Mutating a nanobody against a GNAT family acetyltransferase

The starting design is a nanobody that sets all three CDR loops and part of its framework against a GNAT family acetyltransferase from Pseudomonadota. Nothing here is measured: structures and outcomes alike are predictions.

Target: MLQRTPLATEAMYLMMRRVFADMGYRRYEWKCDALNAPSRAAATRLGFQFEGIFRQALVYKGRNRDTAWFSIIDAEWPALQTAFEKWLAPENFDKDGQQIRRLADFR

Starting binder: QVQLQESGGGLVQPGGSLRLSCAASGFTVDDSLMYWVRQAPEKGLEWVSTIMPMSDDTYYKDSVKGRFTVSRDNAKNTLYLQMNSLKPEDAAQYYCATAVDTGDRLVDYRGQGTQVTVSS

Predicted starting complex, target first:
Amino acid sequence: MLQRTPLATEAMYLMMRRVFADMGYRRYEWKCDALNAPSRAAATRLGFQFEGIFRQALVYKGRNRDTAWFSIIDAEWPALQTAFEKWLAPENFDKDGQQIRRLADFR
Amino acid sequence: QVQLQESGGGLVQPGGSLRLSCAASGFTVDDSLMYWVRQAPEKGLEWVSTIMPMSDDTYYKDSVKGRFTVSRDNAKNTLYLQMNSLKPEDAAQYYCATAVDTGDRLVDYRGQGTQVTVSS
């Protein structure tokens, strides 16, 4: 379990770097069920900004489901990239593999 | 309660194929960040592939790009990893995973894993 670098955050950093630096996107989106509080919290932690709720955007298991929309835009990426790289650096983790500073603290 | 159970591993010859499954309960695969990692003996965990929530966006470690495909079946709440053209260096315990923000950190949940062995 304790592996020194959180894999999910690193995977998201690599994906966002590819999207903004390599593919030249102007925006990148995160979508989830509006009631999915953990997914919404993860988007916020990763630097996505909330844009709104699309009411009854789809049907899931016979019920209407609202979609929460978040995004990062190209102008935001340079600062986010720096924050990710500092957070992922080995010096930000203690001997038990726990972060010393939170990702939001580098932004 | 988040639970993940991997299956579909086994012994295969180089060049062969396997499809791994990850049955999930306690959360919805479609709107969660889902990813595959693997661990070879005496090595650390290695990221393999990610599928973005509510999207067709998929990403792969360079060494598996073009050979592995991650996908999900929302009706079955299941994540898949199709592995083609398997090589000896792909042999590992494979885990599916999701991440949850606990306020202070992002915490990975993963299953018990499924073993992939590649030998002639």

CDR1 sits by target D33 and N36, CDR2 covers target M12, M15, Y28 and W30, and CDR3 reaches target A8 and R45. Numbering is sequential along each chain, not by an antibody scheme. Residues belong to the binder unless marked as the target's.

1. Y59 touches target M15 and V19 and hydrogen-bonds to target Y28, while L106 rests on target A8. What do Y59L and L106F do? Prediction: The modelled interface improves greatly, making this the incumbent, the best design so far. L59 lies against target L14, M15 and R18, F106 spans target A8, A42 and R45, and D57 takes over the bond to target Y28. Better packing on these helices is a likely cause, though neither mutation is isolated.

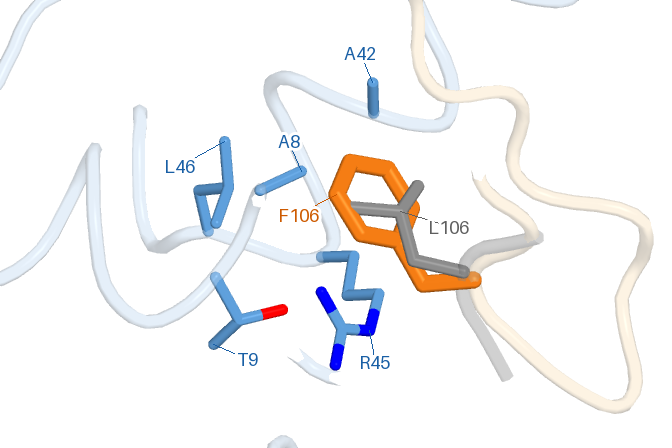
L106F, with the old side chain gray, the new one orange, and target A8, T9, A42, R45 and L46 blue. The close-ups each come from a single predicted structure, whose polar contacts are dashed; the description keeps to bonds found in a majority of the models.

2. M52 nestles among target M12, M15, Y28 and W30, and D101 meets target A41 and R45. How do M52Y and D101V fare? Prediction: They are expected to impair binding severely. V101 adds target A42, but Y52 leaves both aromatic residues, and M54 loses its backbone hydrogen bond to target K31. A rigid ring may fit poorly here.

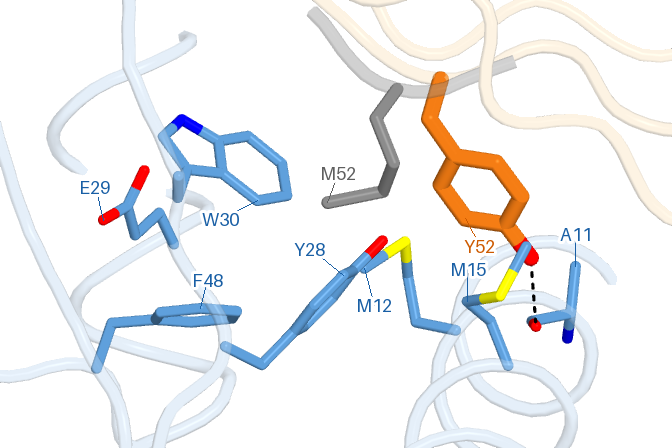
M52Y among target M12, M15, Y28 and W30.

3. F106 contacts target A8, A42 and R45. What follows from F106Q? Prediction: The modelled interface is about as good, and the incumbent stays. Q106 hydrogen-bonds to target T9 and R45, which plausibly offsets the lost ring packing.

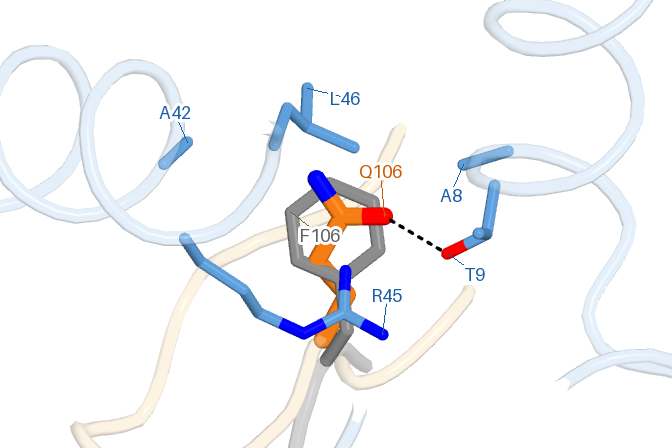
F106Q beside target A8, T9, A42 and R45.

4. G103 in CDR3 has no lasting contact with the target. Does G103D matter? Prediction: Binding is more likely, by the model, and this becomes the incumbent. D103 makes no lasting contact either, but D104 gains a salt bridge to target R45 and T28 reaches target Y60. The effect seems indirect, perhaps through a less flexible loop.

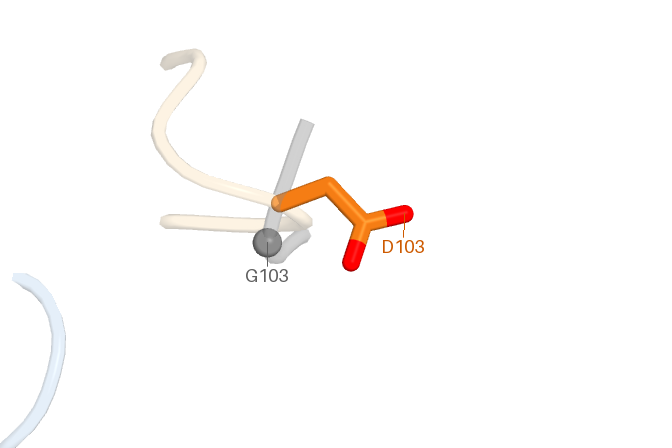
G103D, with no target residue near enough to draw.

5. P53 touches target W30. R105 hydrogen-bonds to target Q98 near the like charge of target R4, and D108 bonds to target Q3 and T5. What comes of P53V, R105E and D108N? Prediction: The modelled interface improves, and all three join the incumbent. V53 keeps target W30, E105 forms a salt bridge with target R4, and N108 trades target T5 for a second bond to target Q3. Turning repulsion into attraction may help, but the credit cannot be divided.

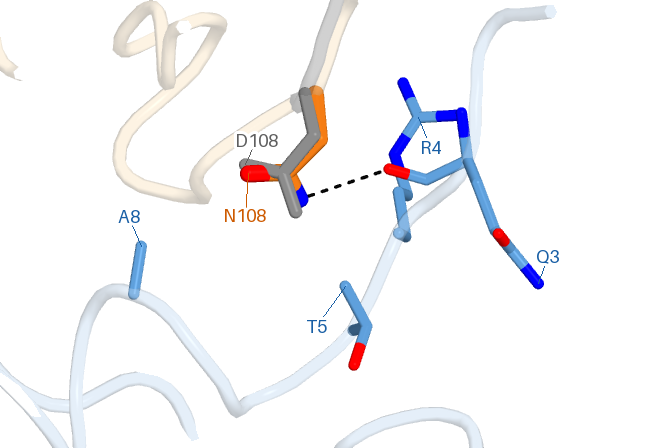
D108N near target Q3, R4 and T5.

6. F106 now lies against target A8, T9, A42, R45 and L46, and N108 bonds twice to target Q3. What if F106L and N108D restore the original residues? Prediction: The design is far less likely to bind, by the model. L106 loses target L46, and D108 swaps one bond back to target T5. These modest shifts do not fully explain so large a drop.

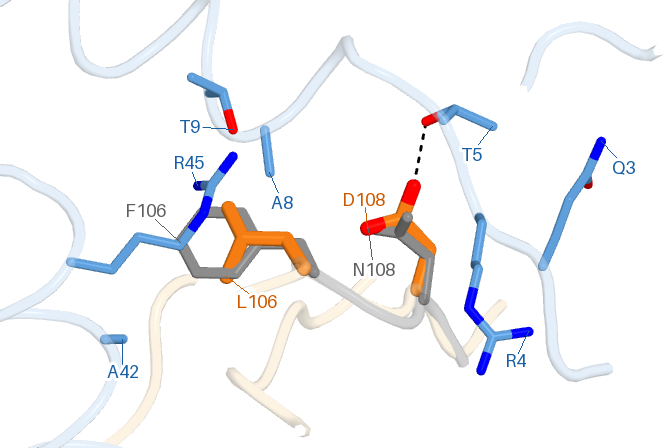
F106L and N108D with target Q3, T5, A8, A42 and R45.

7. D31 hydrogen-bonds to target D33, N36 and S39, and Y35 rests on target A8. How does CDR1 take D31F and Y35D? Prediction: The modelled interface deteriorates sharply. F31 merely leans on target D33, and D35 only grazes target L7 and A11. Both the lost hydrogen bonds and a charge beside nonpolar residues could contribute.

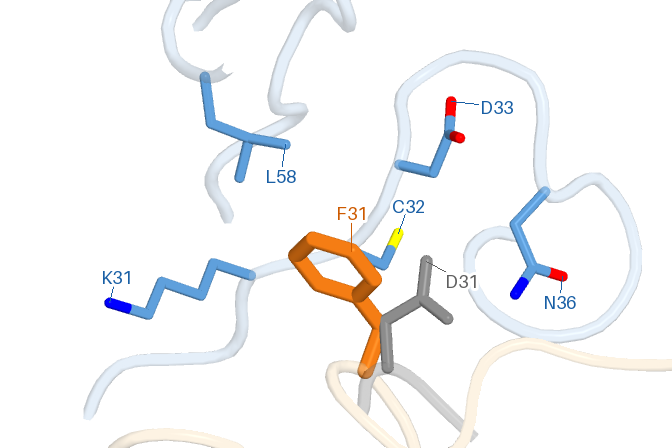
D31F near target C32, D33 and N36.

8. M54 contacts target K31 and C32, and F106 bridges the helices bearing target A8 and R45. What do M54E and F106L bring? Prediction: A large loss in expected binding. E54 gains a salt bridge to target R65 but loses the backbone bond to target K31, D31 sheds side-chain hydrogen bonds, and L106 scarcely makes contact. One new charge pair apparently cannot cover these losses.

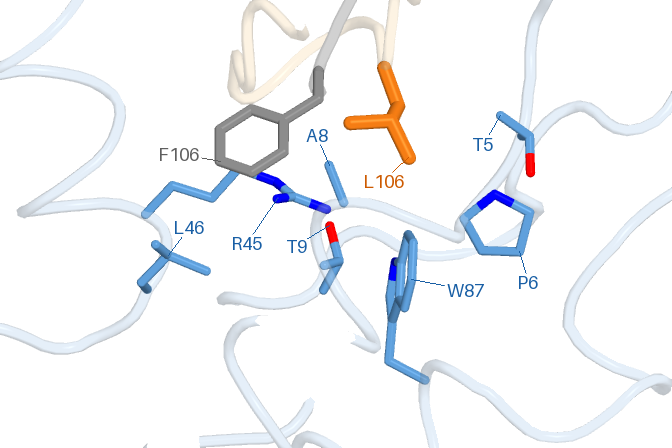
F106L with target T5, A8, T9 and R45.

9. M52 reaches target M12, Y28, W30 and F48, and D101 touches target A41, A42 and R45. How do the branched side chains of M52V and D101I perform? Prediction: They strongly impair computed binding. I101 keeps the same partners, whereas V52 retains only target M12. Valine is probably too short for this aromatic patch, although it is not tested alone.

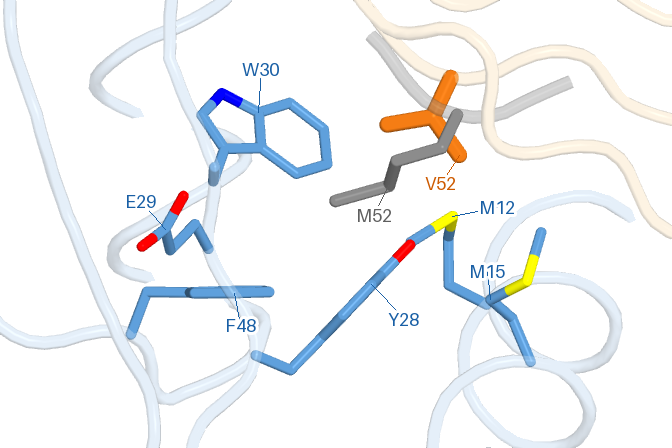
M52V among target M12, Y28, W30 and F48.

10. F106 touches target A8, T9, A42, R45 and L46. What does F106M do alone? Prediction: By the model, binding becomes much less likely. M106 keeps only target A42. Hydrophobicity seems insufficient without the ring's broad packing or the hydrogen bonds that glutamine supplies.

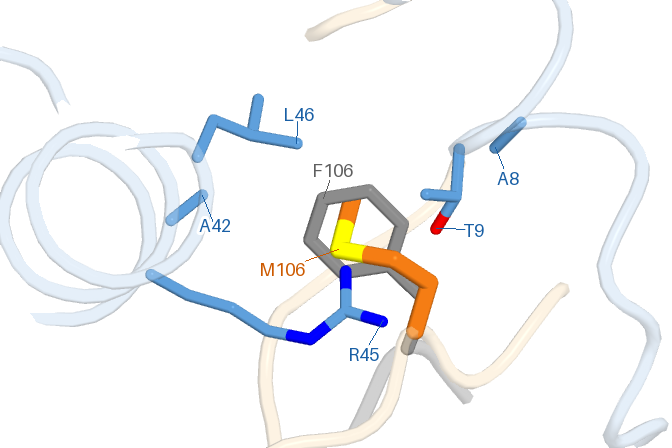
F106M beside target A8, T9, A42, R45 and L46.

11. D57 lies against target Y28 and hydrogen-bonds to it. What is the effect of D57G? Prediction: The modelled interface deteriorates greatly. G57 holds no steady contact, M52 loses target F48, and M54 loses its bond to target K31. Glycine removes a hydrogen-bond acceptor and may also loosen CDR2.

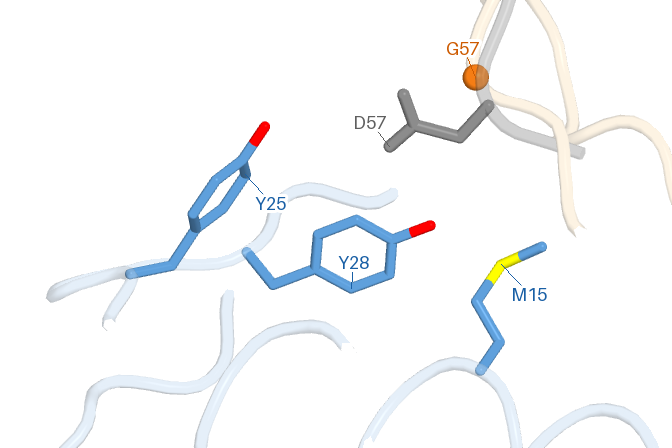
D57G with target M15, Y25 and Y28.

12. F106 occupies a largely nonpolar site bordered by target T9 and R45. How does F106E fare? Prediction: It is expected to impair binding heavily. E106 bonds to the backbone of target L7, A8 and T9 but leaves target A42, R45 and L46. A carboxylate suits the start of a helix, yet that apparently cannot replace contact with the second helix.

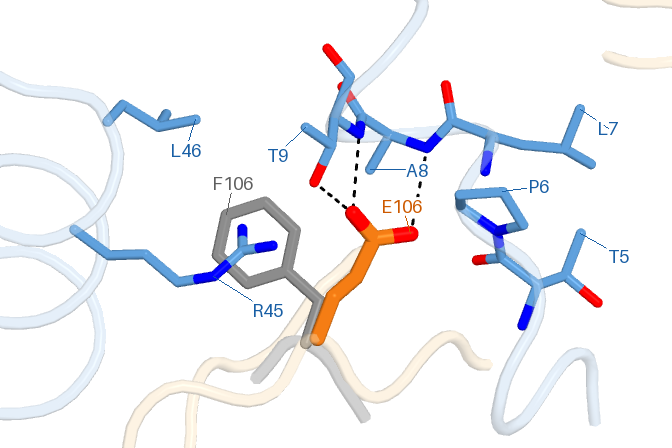
F106E near target L7, A8, T9 and R45.

13. E105 touches target Q99 and pairs with target R4. What happens when E105D shortens it? Prediction: Modelled binding is essentially unchanged, so the incumbent stands. D105 keeps both partners and adds a salt bridge to target R45. Either acid seems to serve, perhaps because extra salt bridges gain little in competition with water.

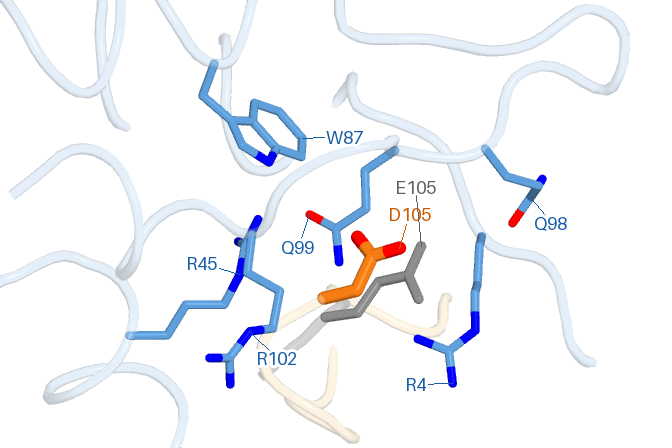
E105D with target R4, R45 and Q99.

14. D31 bonds to target D33, N36 and S39, V53 touches target W30, and D104 meets target R45. What results from D31Q, V53A and D104M? Prediction: The modelled interface suffers badly. Q31 and A53 make only glancing contacts, while M104 keeps a backbone bond to target R45 and reaches target R102. Weakened CDR1 and CDR2 contacts are the likelier cause.

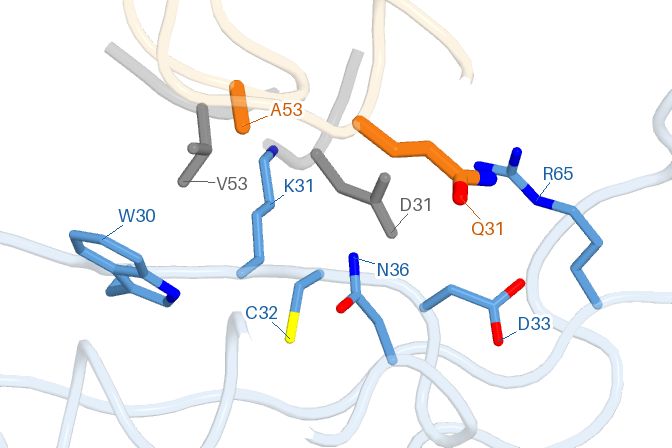
D31Q and V53A near target W30, K31, D33 and N36.

15. S32 grazes target N36, E105 pairs with target R4, and F106 spans two target helices. What do S32Y, E105L and F106I change? Prediction: The model makes binding far less likely. Y32 remains marginal, L105 cannot form the salt bridge, and I106 retains only target R45. D31 also loses hydrogen bonds, so the damage probably has several sources.

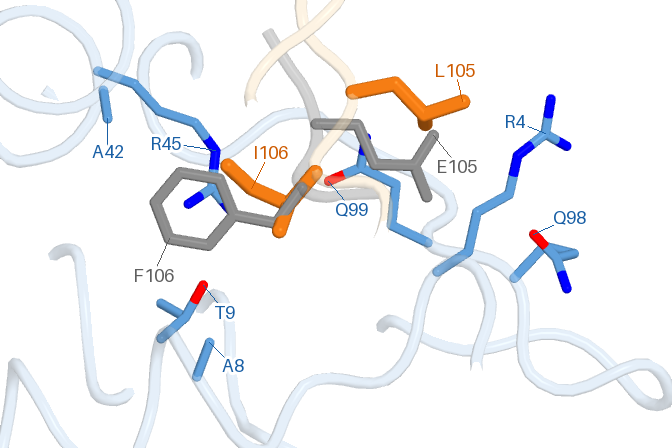
F106I and E105L with target R4, A8, A42, R45 and Q99.

16. T28 brushes target Y60, L59 contacts target L14, M15 and R18, and D101 meets target A41, A42 and R45. What about T28K, L59V and D101E? Prediction: The modelled interface deteriorates. E101 keeps its partners, but K28 approaches the positive target R65 and V59 loses target R18. Repulsion and reduced packing may each play a part.

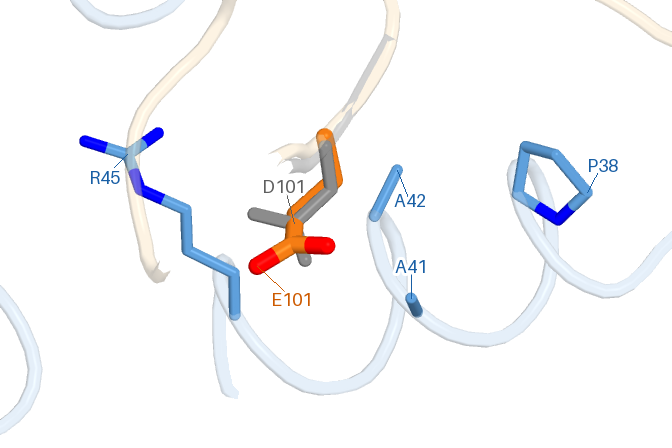
D101E beside target P38, A41, A42 and R45.

17. D101 and F106 both touch target A42 and R45. What if D101W and F106D exchange the places of acid and aromatic? Prediction: Computed binding falls steeply. W101 covers much of the former phenylalanine site and D106 pairs with target R45, while V107 loses target L2 and E105 loses target Q99. The new contacts look reasonable, so the cost may lie in rearranging CDR3.

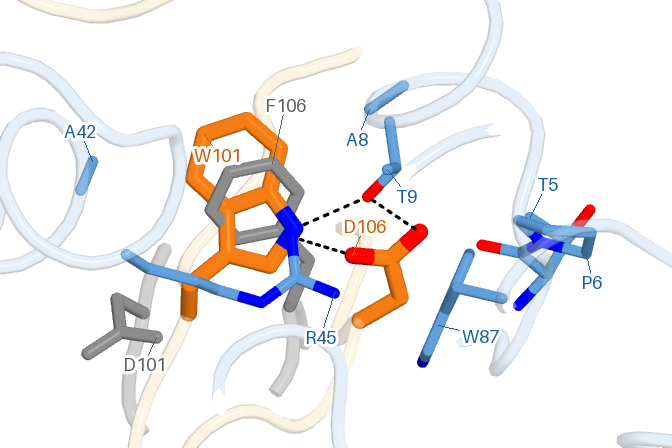
F106D and D101W with target T5, A8, T9, A42 and R45.

18. A99 skims target A8, F106 stretches from there to target R45, and V107 contacts target L2 and R4. How do A99F, F106L and V107I turn out? Prediction: They greatly impair modelled binding. F99 takes target A8, A42 and R45, L106 shifts toward target T5 and W87, and I107 keeps only target L2. D101 also loses packing, suggesting that the new ring displaces the loop.

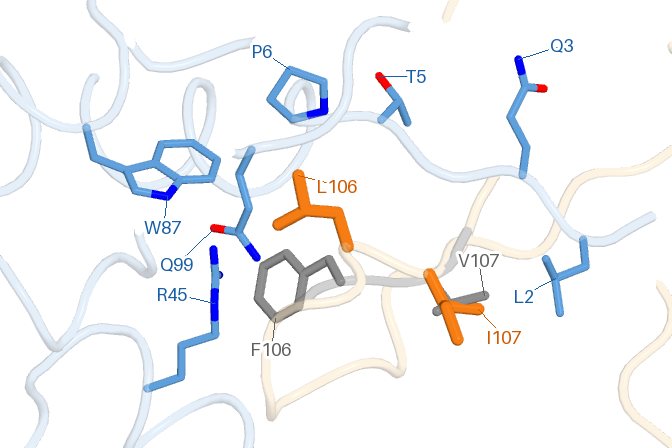
F106L and V107I near target L2, T5, P6 and W87.

19. D30 just reaches target R65, V53 rests on target W30, and M54 contacts target K31 and C32. What follows from D30Y, V53Y and M54D? Prediction: The modelled interface deteriorates severely. Y53 keeps target W30, but Y30 finds no steady partner and D54 hardly meets target K31. D31 loses bonds too, as it does alongside M54E, hinting that an acid at 54 disturbs this region.

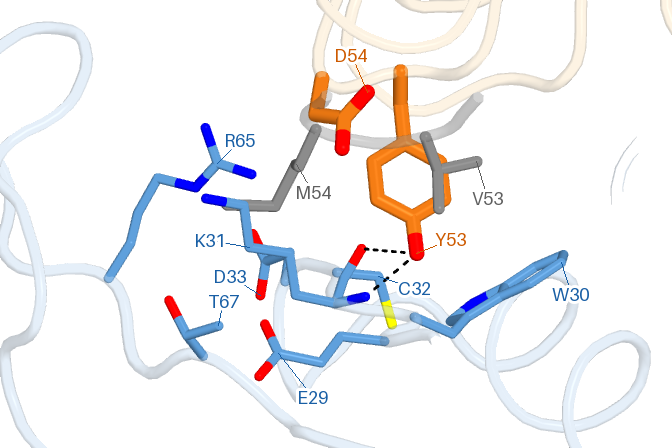
M54D and V53Y with target W30, K31, C32 and D33.

The best design comes from trial 5 and carries P53V, Y59L, G103D, R105E, L106F and D108N. It is predicted to be far more likely to bind than the start, and its interface is modelled with confidence.

Final binder: QVQLQESGGGLVQPGGSLRLSCAASGFTVDDSLMYWVRQAPEKGLEWVSTIMVMSDDTLYKDSVKGRFTVSRDNAKNTLYLQMNSLKPEDAAQYYCATAVDTDDEFVNYRGQGTQVTVSS

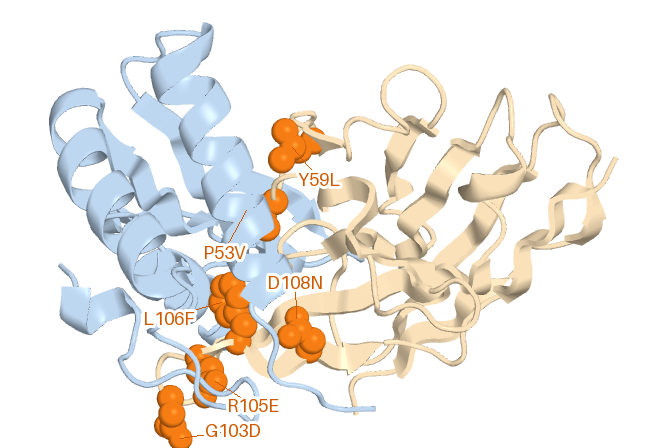
The final complex, with the target pale blue, the binder pale orange and the side chains that differ from the start as orange spheres.

In CDR3, the predictions favor phenylalanine at 106, between the helices bearing target A8 and R45. Glutamine roughly matches it in an earlier design, whereas methionine and glutamate each do much worse. They also favor aspartate over glycine at 103, and accept either acid at 105 facing target R4.

In CDR2 they favor D57 hydrogen-bonded to target Y28. Combined mutations suggest, less directly, long nonpolar side chains at 52 and 54, leucine at 59, and aspartate at CDR1 position 31 for its hydrogen bonds. On that same weaker evidence, they argue against acids at 35 or 54, a positive charge near target R65, and moving the aromatic ring from 106 to 99 or 101.